# Side-chain requirements for a minibinder against a PemK/MazF family toxin

The starting design was a helical minibinder of 76 residues, modelled against an arginine-rich, largely loop-formed surface of its target, a type II toxin-antitoxin system PemK/MazF family toxin from Actinomycetes. All structures and effects described here were computed predictions, and nothing was measured in the laboratory.

Target sequence: MIRGEIWTYQGLARIRTVLVVSADELNAAGLPMTLEITDVRPTGARAMLAVPAPGHGHILIRPVDKADPERFLNPVDHATDDTMDAVGMALRSALDL

Starting design: SRSDRIQRRLEGYSLTDIVDYMGEHPGDFDVALEALLQKAEKEGNAELVALALALQADEVPFDPEQVQAMVEAAGQ

Modelled complex:
Amino acid sequence: MIRGEIWTYQGLARIRTVLVVSADELNAAGLPMTLEITDVRPTGARAMLAVPAPGHGHILIRPVDKADPERFLNPVDHATDDTMDAVGMALRSALDL
Amino acid sequence: SRSDRIQRRLEGYSLTDIVDYMGEHPGDFDVALEALLQKAEKEGNAELVALALALQADEVPFDPEQVQAMVEAAGQ
């Protein structure tokens, strides 16, 4: 997987759609990090910072976790440079950088 | 959207019926889980809220028999 790719991913509870946000040197080392993409609207205090992913829903800005490389199922798309820029800005804001 | 329509329909369901829906319609897992979370919050079921949040974050596997048992215990 490469930074900016959108994949189906085998989660513990269900198949998820994820965006690869890790640098490619980490991806090549087997240390990918992802954010979830969903079309389900959370409400209340869970309505967290989200970045639109046209054609896929919204990327949820949550703490990034190491994803298991063996759980990546199928590549399904690649996010635009504009989307990746927005994700980067949102992650910097969430980390106060 | 299809998720919005399902979410509105499930707003009228009981906790038990939402969990049945989740088991019967795995393609609708995420929208049904959001409905479960919202109803558990409204009913003040803190244990079910904690489990729904863990499922949403993909921290635990989904065991529908376990979730139904929690719903039934809360109804007592």

From binder helix 1, S3 hydrogen-bonded to target D39 and D4 formed a salt bridge with target R41. Helix 3 laid F29 against target A13 and R14 and V31 against target V40, while its D30 and E34 paired with target R14 and R46, respectively. The backbone of helix 4 hydrogen-bonded to target R14, and the nearby loop residue D58 nestled against target residues G11 to R14 and paired with target R16.

## 1. D30E and E41V

Together, these substitutions reduced predicted binding. The longer E30 kept the salt bridge to target R14 and added a hydrogen bond to target T38, but now lay near target D39 as well as E36. V41 lost a marginal contact with target R46. Repulsion between acids may have contributed, although neither substitution was tested alone.

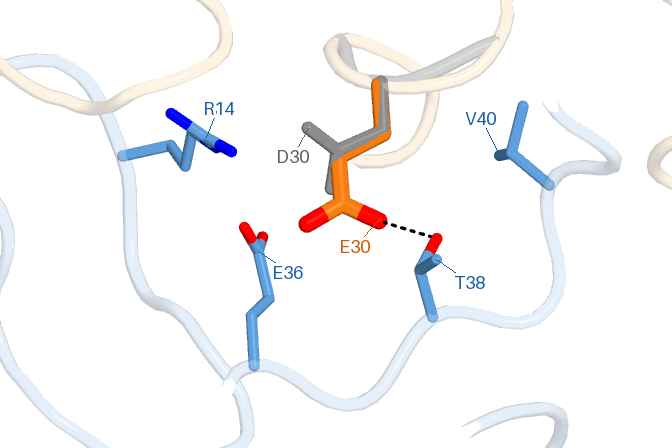
D30E beside target R14, E36, T38 and V40, with the old side chain gray, the new one orange and target residues blue, as in all close-ups. Throughout, dashed lines are the polar contacts of just the one model drawn; the text goes by what most predictions agree on, which may be fewer bonds.

## 2. F29K and E59I

This pair was predicted to be strongly deleterious. F29 had rested on target A13 and R14, and E59 had grazed target L12, but the variant could not be placed reliably. A lysine beside target R14 would plausibly be repelled.

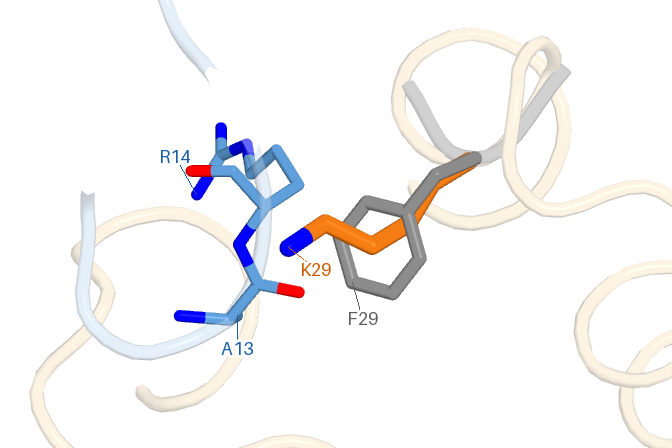
F29K near target A13 and R14, with the variant superimposed on the earlier pose.

## 3. F29M

Predicted binding improved with F29M, and this variant became the working design. M29 lay against target R14 but no longer against A13. Binder Q7 gained a hydrogen bond to the backbone of target R41, and E34 settled against target P42 and T43, while D58 lost its contacts with target R16. A flexible, uncharged side chain may have suited the arginine's aliphatic stem while letting the binder seat more closely.

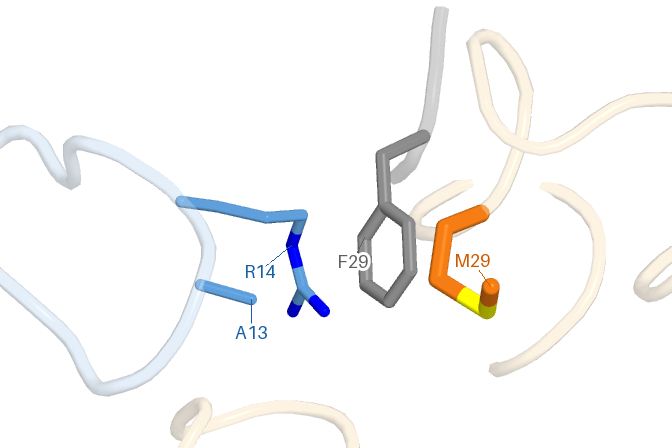
F29M beside target A13 and R14.

## 4. V31W and E34G

The modelled interface deteriorated sharply with V31W and E34G, leaving no dependable binding mode. V31 had contacted target V40, while E34 had lain along target V40, P42 and T43, hydrogen-bonding to T43 and pairing with R46. Glycine cannot supply these side-chain interactions, and tryptophan may have been too large for the valine's place.

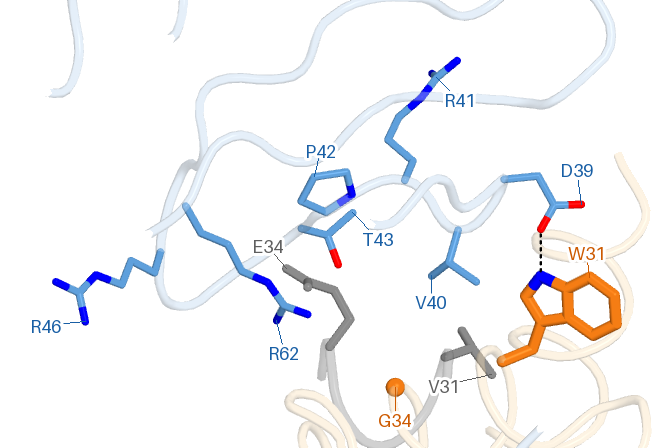
E34G and V31W with target D39 to T43, R46 and R62.

## 5. Q7K and D58E

The Q7K and D58E variant greatly underperformed the working design in silico, and its placement was uncertain. Q7 had bonded to the backbone of target R41. D58 had hydrogen-bonded to the backbone of target L12, A13 and R14 and formed a salt bridge with R14. Glutamate retains the charge, so any harm from it probably reflected its extra length, though Q7K may share responsibility.

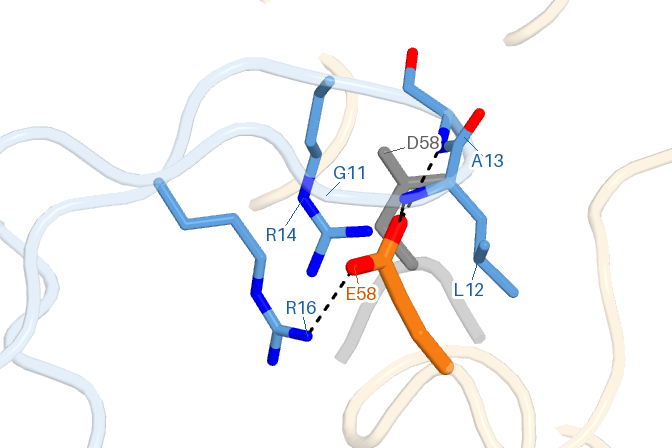
D58E beside target G11, L12, A13, R14 and R16.

## 6. Q56L and P61K

Predicted binding was greatly reduced by Q56L with P61K. L56 retained a backbone hydrogen bond to target R14 but lost the bonds to target R16 and R62. K61 made fuller contact with target L12, yet D58 lost its main-chain bond to that residue, and E41 lost its salt bridge to target R46. Leucine lacks glutamine's polar tip, and removing proline may have loosened the loop carrying D58.

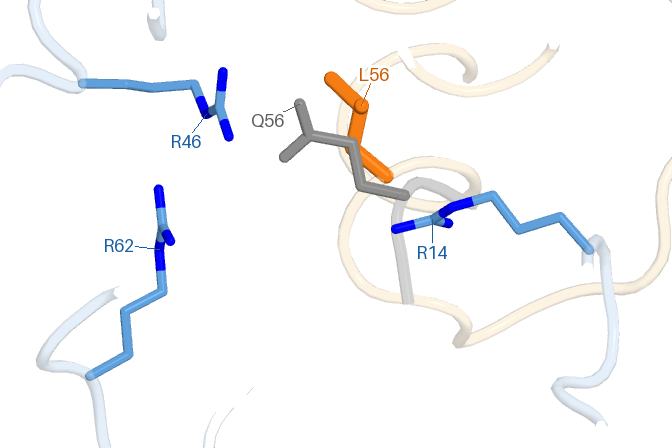
Q56L with target R14, R46 and R62.

## 7. S3T and A57S

S3T and A57S were predicted to be beneficial, and both were carried forward. Whereas S3 had only brushed target D39 and V40 in the working design, T3 packed against them and hydrogen-bonded to D39, consistent with threonine adding a methyl group while keeping a hydroxyl. S57 remained peripheral. Target R41 exchanged binder D4 for E11 as its partner, and target R62 exchanged Q56 for the L53 backbone. The step did not separate the two substitutions' contributions.

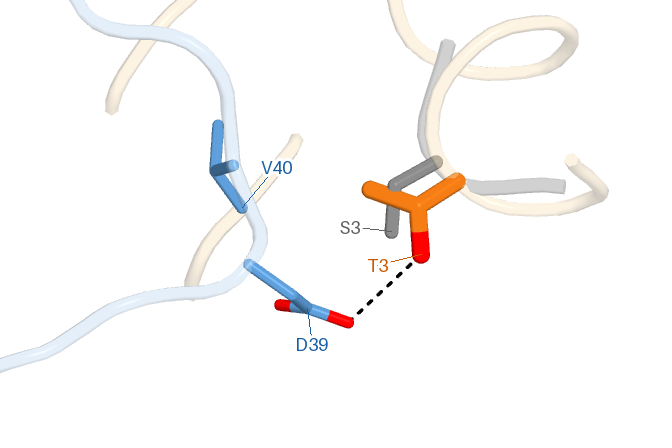
S3T beside target D39 and V40.

## 8. D30G

On its own, D30G reduced predicted binding. Glycine gave up the salt bridges to target R14 and R16, and helix 4 lost backbone hydrogen bonds to target R14, R16 and R62. Binder D58 regained target R16, but this apparently did not make up for the missing acid.

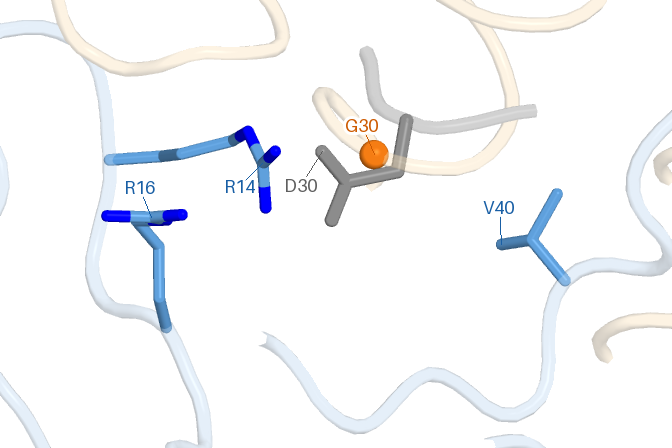
D30G with target R14, R16 and V40.

## 9. F62Y

F62Y was predicted to be neutral and was not retained. Neither ring held a lasting contact with the target, so the added hydroxyl had no evident partner there. The L53 backbone lost its bond to target R62 at little apparent cost.

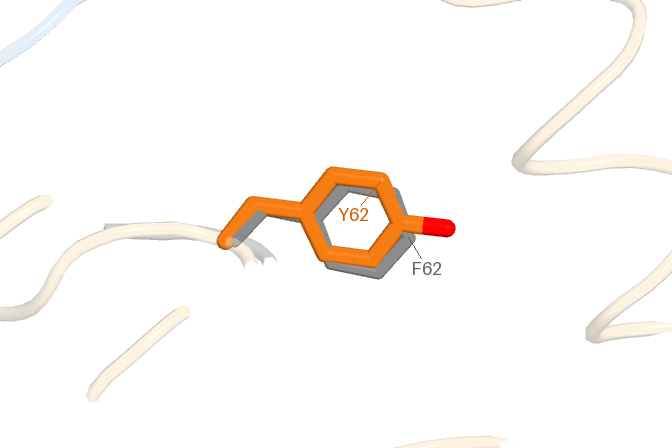
F62Y, with no target residue close enough to draw.

## 10. V67L

Predicted binding was essentially unchanged by V67L, and the working design kept its valine. This helix 5 position did not engage the target with either side chain. The bond between L53 and target R62 again disappeared.

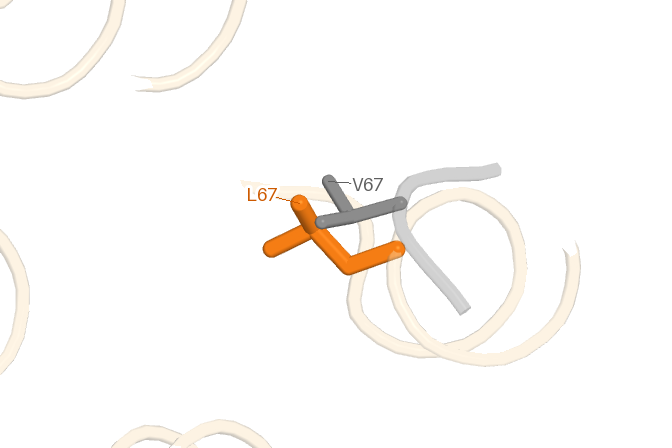
V67L, with no target residue within drawing range.

## 11. Y21R and E43K

The variant carrying Y21R and E43K outperformed the working design in silico and replaced it. Neither position, in helices 2 and 3 respectively, had a persistent target contact before or after. Target R62 switched from the L53 backbone back to Q56, but the contacts did not clearly explain the gain.

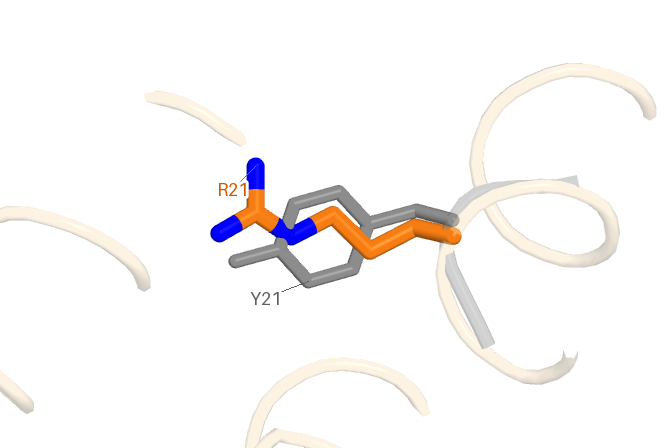
Y21R, with no target residue near enough to show.

## 12. V31L and D58T

Combining V31L with D58T was predicted to be highly deleterious, and no trustworthy complex emerged. Threonine is uncharged and branched, and probably could not reproduce the aspartate's hold on the target loop from G11 to R14. Leucine may also have crowded target V40, where V31 had rested.

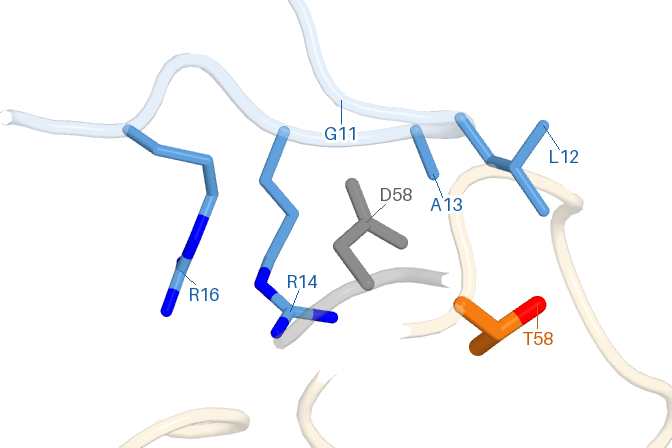
D58T near target G11 to R14 and R16, with the variant overlaid on the earlier pose.

## 13. E11N and E34D

With E11N and E34D, the modelled interface deteriorated markedly. N11 lost the salt bridge to target R41, which binder D4 took over. D34 still reached target V40 and R46, but no longer packed against P42 and T43 or hydrogen-bonded to T43. This suggested that reach mattered as well as charge at position 34, although E11N confounded the comparison.

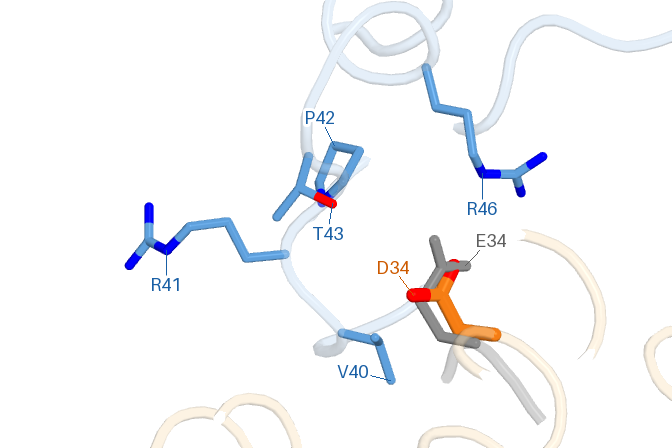
E34D beside target V40 to T43 and R46.

## 14. Q7R and Q56W

Q7R and Q56W severely reduced predicted binding, and the binder's position became indeterminate. Q7 had bonded to the backbone of target R41, and Q56 to target R14, R16 and R62. A positive charge near target R41, or a bulky ring among the arginines, could each have been disruptive.

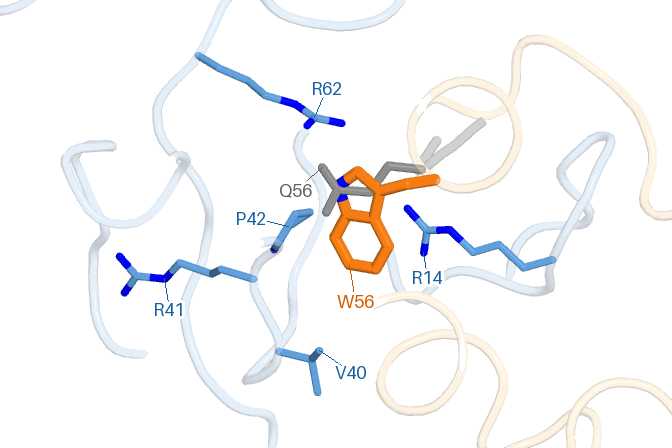
Q56W with target R14, V40, R41, P42 and R62.

## 15. V60Y

V60Y underperformed by a wide margin in silico. Like valine, tyrosine only skimmed target L12, and the salt bridge between binder E11 and target R41 was lost. These contacts did not account for so large an effect.

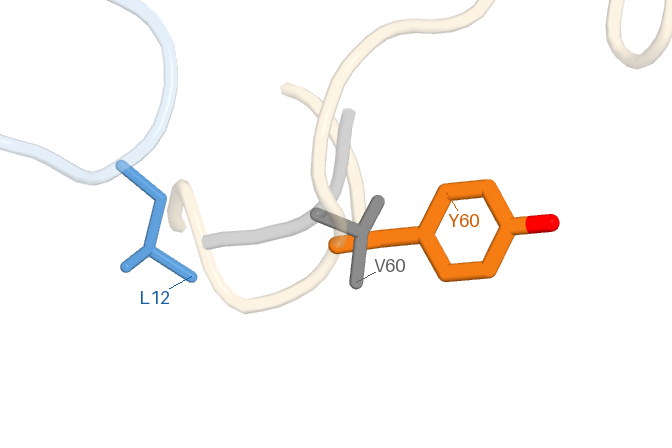
V60Y beside target L12.

## 16. E34R

The charge reversal E34R was predicted to be strongly deleterious, yielding no credible arrangement of the complex. It removed the carboxylate that had engaged target T43 and R46, and presumably set one arginine against another. Here the sensitivity of position 34 was seen in isolation.

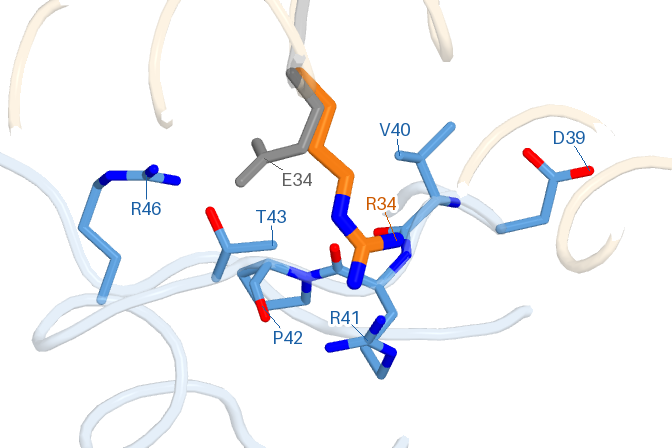
E34R near target D39 to T43 and R46, with the variant placed on the earlier pose.

## 17. M29L and D30Y

Predicted binding fell steeply with M29L and D30Y. L29 lost methionine's contact with target R14. Y30 lay against target R14, T38 and V40 but formed no salt bridges, and backbone bonds from binder L55, Q56 and D58 were lost. As with D30G, removing the acid coincided with disruption of this backbone network, and aromatic packing seemed a poor replacement.

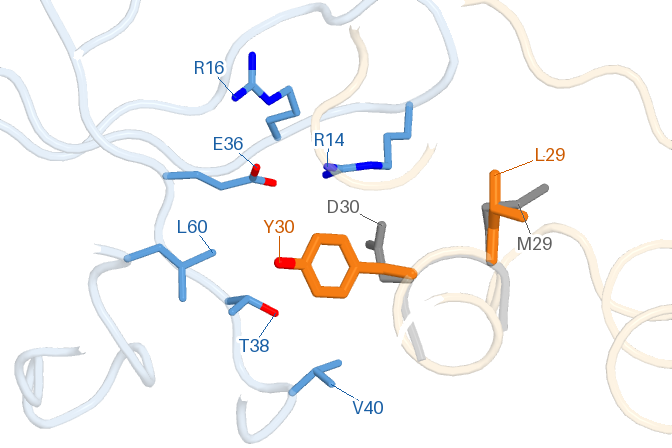
D30Y and M29L with target R14, R16, E36, T38, V40 and L60.

## 18. L53M and E59T

L53M and E59T left predicted binding about the same and were not adopted. M53 made closer contact with target R62, without evident benefit, while T59 stayed at the fringe of target L12, as glutamate had.

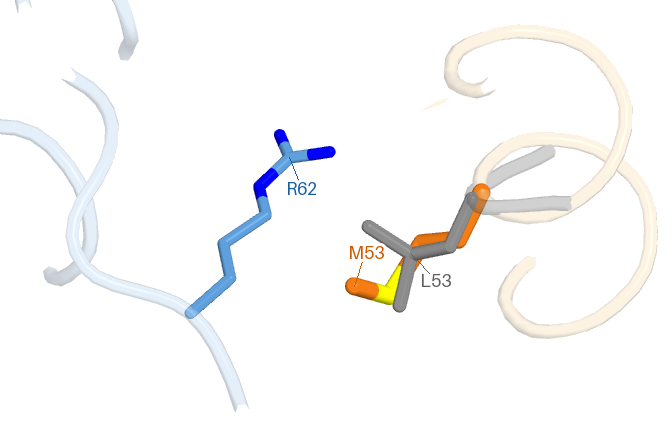
L53M beside target R62.

## The resulting design and what the predictions favored

The best design arose at step 11. It carried S3T, Y21R, F29M, E43K and A57S, and far outperformed the starting design in silico.

Final design: SRTDRIQRRLEGYSLTDIVDRMGEHPGDMDVALEALLQKAEKKGNAELVALALALQSDEVPFDPEQVQAMVEAAGQ

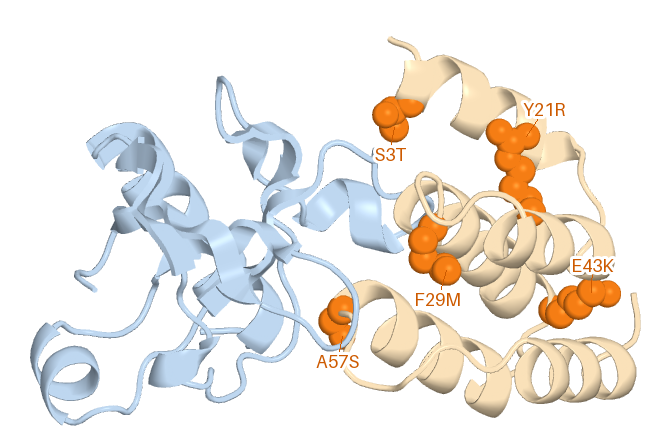
The final complex, with the target pale blue, the binder pale orange and side chains that differ from the start as orange spheres.

The predictions favored acids of particular lengths facing the target's arginines: aspartate at binder position 30 for target R14 and R16, glutamate at 34 for target T43 and R46, and aspartate at 58 for target R14 and the adjoining backbone. Single substitutions supported the importance of positions 30 and 34, whereas the evidence for position 58, and for side-chain length, came from paired changes.

Around these acids, methionine was favored over phenylalanine at 29, against target R14. Less directly, the results supported a compact valine at 31 against target V40, threonine at 3 beside target D39, and glutamines at 7 and 56 for hydrogen bonding. The predictions argued against removing or resizing the key acids, placing positive charge directly opposite the target's arginines, and introducing large aromatic residues at position 60 or, less certainly, at 31 and 56.